Client: A phenylalanine sits among the charged helical residues of this site. The target is a DUF86 domain-containing protein from unclassified Candidatus Micrarchaeota, possibly just one domain of it.

Target sequence: MKLDSPLFRLKHILERIEMIDLFMDCVSKKEFMENREKQEAVLRCFEIIGEAVNQLSKEFTKKHARVDWSNSVGLRIRAAHLYYSIDWNIVWDSYKNALPQFKQQIEKIIAEEENKT

Starting antibody Fv: VH: EVQLQESGPSLVKPSQTLSLTCSVTGDSKKTRYWSWIRKFPGNKLEYMGYISKNGSTLYHPSLKSRISITRDTSKNQHYLQLSSVTTEDTATYYCANPLSGYWGEGTLVTVSA VL: DIVLTQSPATLSVTPGDSVSLSCRASQSVDYLLHWYQQKSHESPRLLIKYPKSPASGIPSRFSGSGSGTDFTLSINSVETEDFGMYFCQQIFSPLSTFGGGTKLEIK

Modelled complex:
Amino acid sequence: MKLDSPLFRLKHILERIEMIDLFMDCVSKKEFMENREKQEAVLRCFEIIGEAVNQLSKEFTKKHARVDWSNSVGLRIRAAHLYYSIDWNIVWDSYKNALPQFKQQIEKIIAEEENKT
Amino acid sequence: EVQLQESGPSLVKPSQTLSLTCSVTGDSKKTRYWSWIRKFPGNKLEYMGYISKNGSTLYHPSLKSRISITRDTSKNQHYLQLSSVTTEDTATYYCANPLSGYWGEGTLVTVSA
Amino acid sequence: DIVLTQSPATLSVTPGDSVSLSCRASQSVDYLLHWYQQKSHESPRLLIKYPKSPASGIPSRFSGSGSGTDFTLSINSVETEDFGMYFCQQIFSPLSTFGGGTKLEIK
């Protein structure tokens, strides 16, 4: 069933990352900190990313150990939200400073998985 | 105040390529995500696709083989090309950013022999 | 595709009536839903965001509720300027979709 495949989950993760980029188009930190609706939309995307990463098998994450899956941006935000009220500065920092690298790593893995022979 | 204006032909023959231009004025933030959306007779809206900040595109799967969205940032313009049109492509075409609520006035394109 | 089913297709009311419009998603879209109004010969107007936050300049008689798969737009005391089409839009997927619309018309 392709719906449970690692490739499907990675594409779902990439889809959520694209939504964050769409929500944050031309958005400054000040604007983000003042916009509750955008804050919530971005937070939900990160939480969904974290859940999707959590659903990846140990075999798959070991295969792609170059990614620090346990400390990935989605899982960090999911964990923080579970135990604390959200610090929106952490969400902003994750978007600005962590998400671009994570996106590149996901894209690279997708390309590798699609090109297997 | 952000203003969007669609331009292009109002009548296109079957099998031809529909080409539309969206001109954006008053956007001091220089928004980079722009979409094309069409409204069919009968009031059904279809999200055709968008062009993203880095120039990547995403298209509705039913249109993927026929659609191209491009832009010229120096002119603040975005373009739609839809090839091999049929009468089923008759619609009012909008350029838009529906997340921000920016829409053009729309242009009716009729596909007729 | 995430399918949005709006009901009723047409709602005939007298100005002053209060009404509710339904939007149901084929899968959860969380809180990532917008409402649009489109009057005859006009472009769509963003009405309600996420689905409880009025857009700028929207009269207080418009309100939204719901999450997941079941969403409602309410208009308290419909005015003559409110007649037209109402669409829900999911913004959960990068490839967004719209509902089929509800036509609000004068009785």

How do they meet?

Consultant: Every structure and outcome here is a computed prediction, with no assay behind it. Numbering is sequential along each chain; H: and L: mark the antibody's heavy and light chains, and target residues have no prefix. That phenylalanine, F23, lies against L:L32 and L:I91, while heavy-chain loops cover L22 and D25. Salt bridges join H:K29 to E31 and L:D30 to R44. Each candidate is compared with its parent, the best design so far.

Client: Take L:S53H+L:F92T+L:P94Y. L:S53 hydrogen-bonds to E37, L:F92 meets R16 through packing and a backbone hydrogen bond, and L:P94 rests on E15 and M19.

Consultant: It is predicted to bind far more weakly. No reliable pose emerges, so the loss cannot be traced to one mutation.

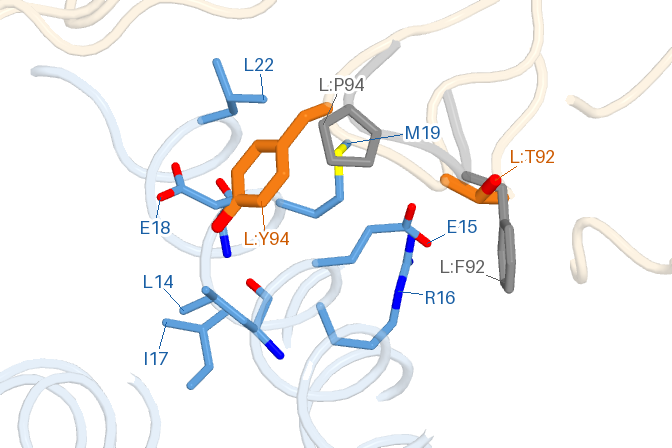
L:P94Y and L:F92T on the parent's pose near E15, R16 and M19, with old side chains gray, new ones orange and target residues blue. Only one of the repeated predictions is pictured each time, with dashes for its possible hydrogen bonds; some don't hold up in repeat predictions, and the text doesn't count them.

Client: What about H:Y33L+H:Y50D+L:Y50F? H:Y33 touches D21, L22 and D25, its backbone bonding to D25; H:Y50 touches L22, and L:Y50 touches E37.

Consultant: The modelled interface deteriorates sharply, leaving the pose uncertain. Removing two rings from L22 and adding a charge may contribute.

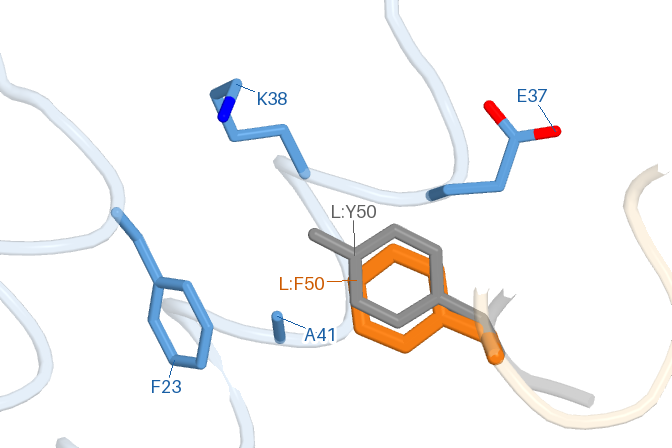
L:Y50F on the parent's pose, near F23, E37 and K38.

Client: And H:R32Y+L:L32I+L:Y50W? The H:R32 backbone bonds to D25, L:L32 contacts F23 and A41, and L:Y50 contacts E37.

Consultant: A large predicted loss, without a dependable pose. Altered branching and a bigger ring could crowd the F23 region, but neither is isolated.

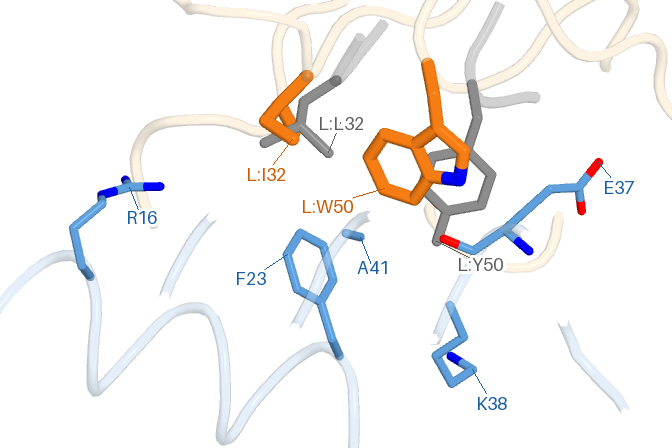
L:Y50W and L:L32I near F23, E37 and A41.

Client: L:Y31F changes a CDR-L1 tyrosine that has no consistent target contact. What happens?

Consultant: This candidate is predicted to bind much more tightly and becomes the parent. L:F31 settles against E40, A41 and R44. Without a hydroxyl that is costly to bury, the ring can probably nestle against the alanine and its neighbours' carbon stems.

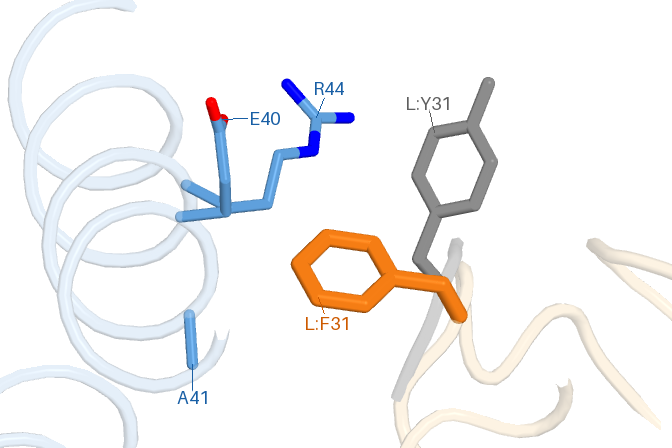
L:Y31F beside E40, A41 and R44.

Client: How about H:Y33S? In this parent, the tyrosine lies on L22 and D25 and bonds to D25 through its backbone.

Consultant: It is predicted to be neutral, so the parent stays. Serine keeps the backbone bond and adds another hydrogen bond to D25, while H:R32 gains contact with C26. These may offset the lost packing.

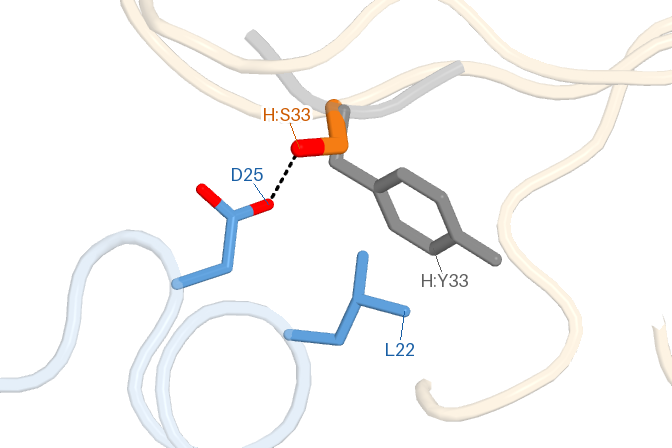
H:Y33S beside L22 and D25.

Client: Consider H:Y50L+H:L99V+L:F31W. H:Y50 hydrogen-bonds to E18 and touches E18 and L22, H:L99 touches L22, and L:F31 covers E40, A41 and R44.

Consultant: The combination is predicted to be strongly deleterious and has no trustworthy pose. Smaller residues may leave gaps at L22, or tryptophan may be too bulky near A41.

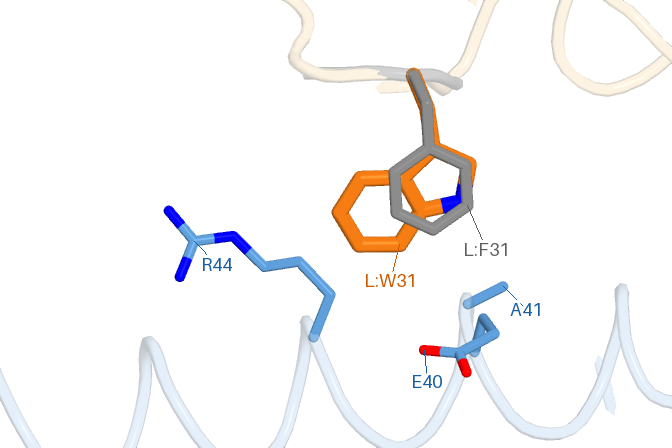
L:F31W on the parent's pose, near E40, A41 and R44.

Client: What of L:Y50E, replacing the CDR-L2 ring that rests on E37?

Consultant: Predicted binding is far weaker, and the pose is unresolved. Glutamate probably both sacrifices the packing and repels E37.

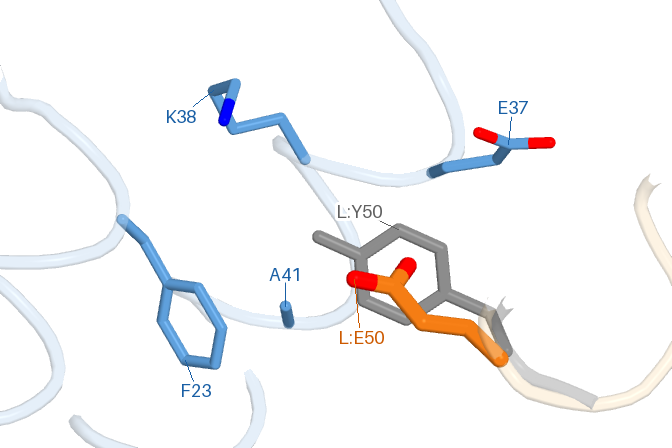
L:Y50E on the parent's pose, near F23, E37 and K38.

Client: And L:P51A+L:S93T+L:P94L? L:P51 has no regular contact, L:S93 grazes R16 and M19, and L:P94 meets E15, E18 and M19.

Consultant: The modelled interface improves, and all three mutations join L:Y31F in the parent. L:L94 keeps proline's contacts and reaches L22, although H:Y50 loses its bond to E18. L:A51 and L:T93 make no new contacts. Extra hydrophobic coverage is a plausible cause, but replacing prolines can also relax loops, so the credit belongs to the set.

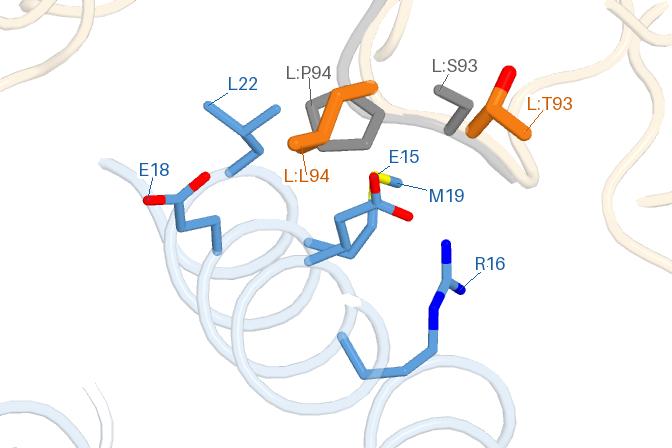
L:P94L and L:S93T near E15, R16, E18, M19 and L22.

Client: How does H:Y33A+H:G55D+L:I91A fare? H:Y33 holds L22 and D25, H:G55 has no stable contact, and L:I91 presses on F23.

Consultant: It brings a large predicted loss. H:A33 only brushes L22 and D25, L:A91 only brushes M19 and F23, and H:D55 finds no partner. The H:K29 salt bridge and H:L99's contact with F23 also disappear. Thinner packing over the hydrophobic centre may be responsible.

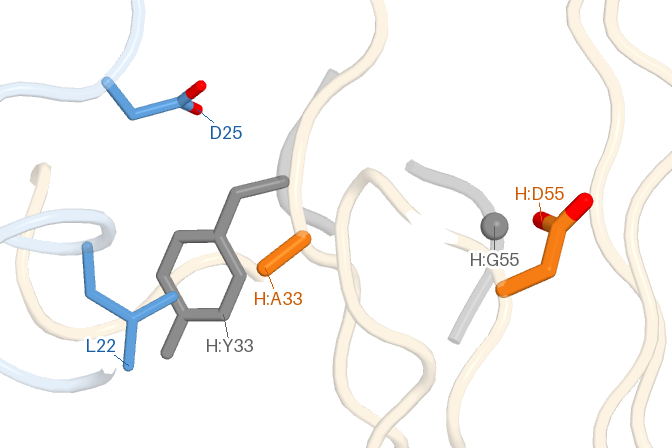
H:Y33A and H:G55D with L22 and D25.

Client: What about L:I91F, at that same CDR-L3 contact with F23?

Consultant: Predicted binding is essentially unchanged, and the parent is kept. The ring still meets F23, suggesting that either large hydrophobe serves. H:R32 picks up C26, while H:Y50 leaves L22.

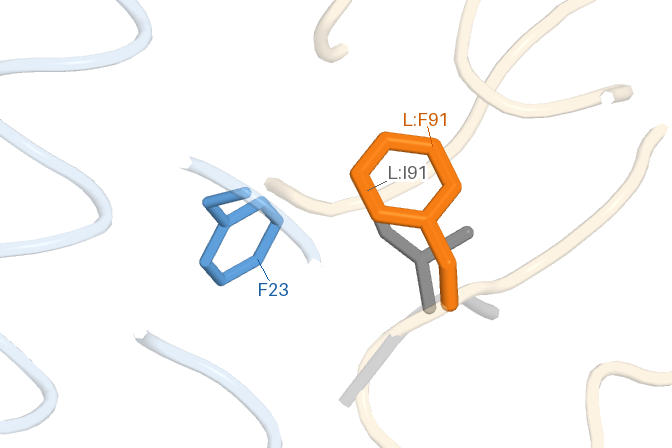
L:I91F beside F23.

Client: And H:T31S, where the CDR-H1 threonine skims D25 and C26?

Consultant: This is predicted to be neutral and is not adopted. Serine skims the same pair, so the methyl group seems dispensable. H:Y50 loses L22 and L:I91 loses F23; the contacts don't explain why that costs nothing.

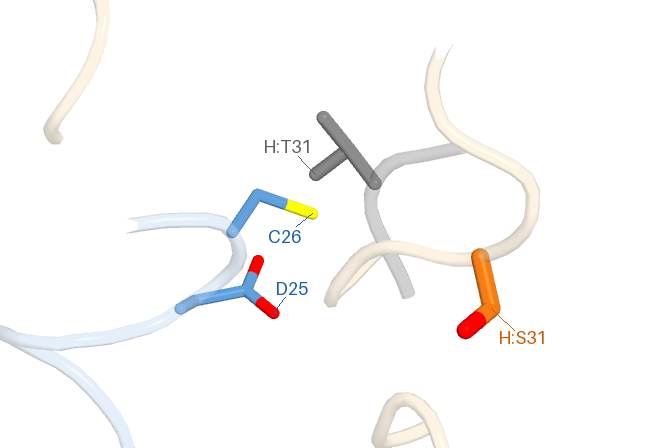
H:T31S beside D25 and C26.

Client: Take H:K29G+H:Y50W+L:L32V. H:K29 touches C26 and pairs with E31, H:Y50 touches L22, and L:L32 touches F23.

Consultant: The modelled interface deteriorates badly. H:G29 and H:W50 make no lasting contact, and H:L99 loses F23, though L:V32 retains it. New hydrogen bonds link H:R32 to Y95, H:N97 to D25 and L:Y50 to K38, but apparently cannot replace the lost salt bridge and packing.

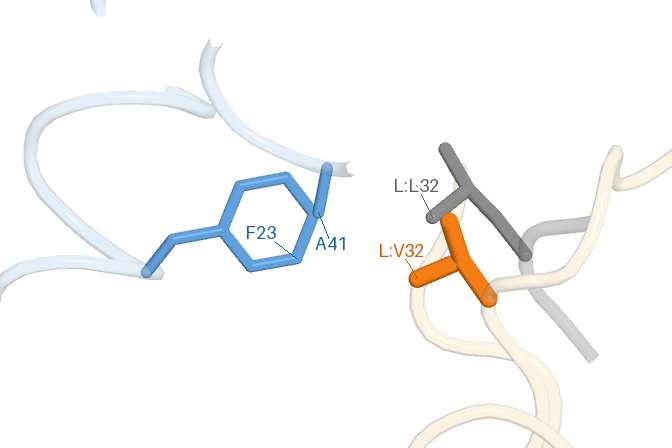
L:L32V near F23 and A41.

Client: What does L:F31I do? The ring currently sits on E40 and A41.

Consultant: It is predicted to bind much more weakly. Isoleucine scarcely reaches E40, and H:Y50 loses L22. Since tyrosine also does poorly here, the surface seems to suit a flat ring without a polar tip.

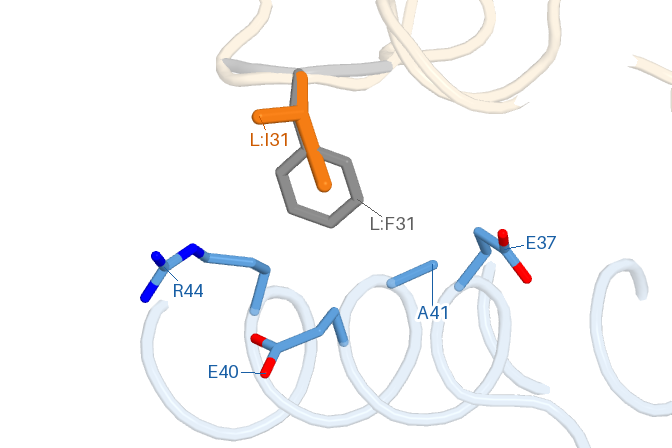
L:F31I near E40, A41 and R44.

Client: And H:K29R+H:L99I+L:Y50R? H:K29 engages C26 and E31, H:L99 spans L22 and F23, and L:Y50 spans F23 and E37.

Consultant: The predicted loss is large, with no credible pose. Arginine might pair with E37, but could suit F23 and nearby K38 poorly; the other mutations may matter too.

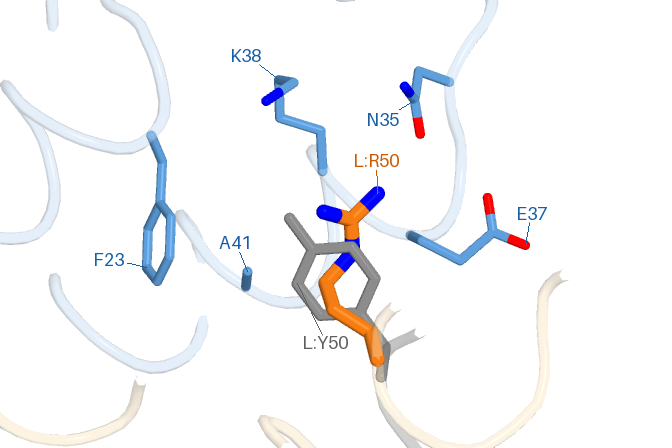
L:Y50R on the parent's pose, near F23, E37 and K38.

Client: What about L:I91A alone, shortening the side chain against F23?

Consultant: It is predicted to be deleterious, though less so than when combined with H:Y33A+H:G55D. Alanine only grazes M19 and F23, and H:Y50 loses L22. Unlike isoleucine or phenylalanine, it is probably too small to fill this space.

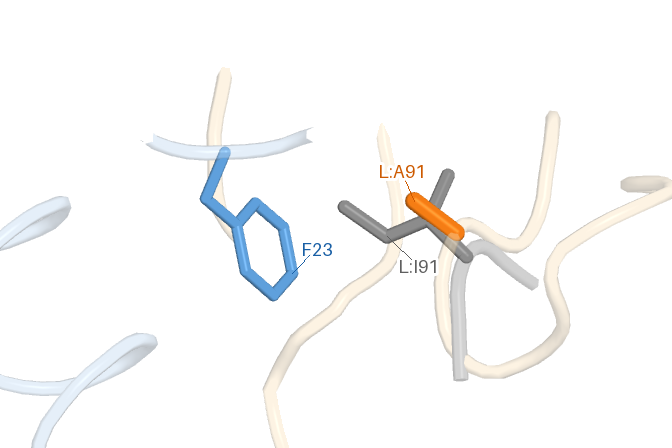
L:I91A beside F23.

Client: Which design comes out best?

Consultant: The one carrying L:Y31F+L:P51A+L:S93T+L:P94L. It is predicted to bind much more tightly than the start, with moderate confidence in the interface.

Final sequence: VH: EVQLQESGPSLVKPSQTLSLTCSVTGDSKKTRYWSWIRKFPGNKLEYMGYISKNGSTLYHPSLKSRISITRDTSKNQHYLQLSSVTTEDTATYYCANPLSGYWGEGTLVTVSA VL: DIVLTQSPATLSVTPGDSVSLSCRASQSVDFLLHWYQQKSHESPRLLIKYAKSPASGIPSRFSGSGSGTDFTLSINSVETEDFGMYFCQQIFTLLSTFGGGTKLEIK

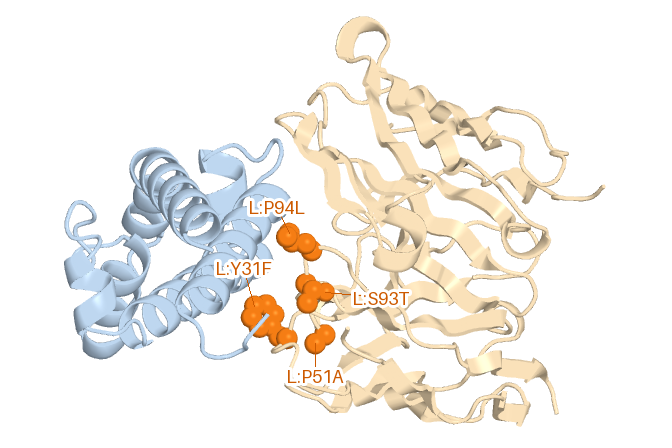
The whole final complex, with the target pale blue, the binder pale orange and the mutated side chains as orange spheres.

Client: So what does this target want from a binder?

Consultant: The predictions favor hydrophobic cover over L22 and F23, supplied by H:L99, L:L32, tyrosines at H:50 and L:50, and isoleucine or phenylalanine at L:91. The clearest single gain is phenylalanine at L:31, against E40 and A41. Leucine at L:94 extends the cover across M19 to L22, though its support comes from a combined candidate.

Around that centre, the best model keeps salt bridges from H:K29 to E31 and L:D30 to R44, a hydrogen bond from L:S53 to E37, and backbone bonds to D25 and R16. Serine is tolerated at H:31 or H:33. The predictions argue against glutamate at L:50, alanine at L:91, tyrosine or isoleucine at L:31, and replacing several established contacts at once.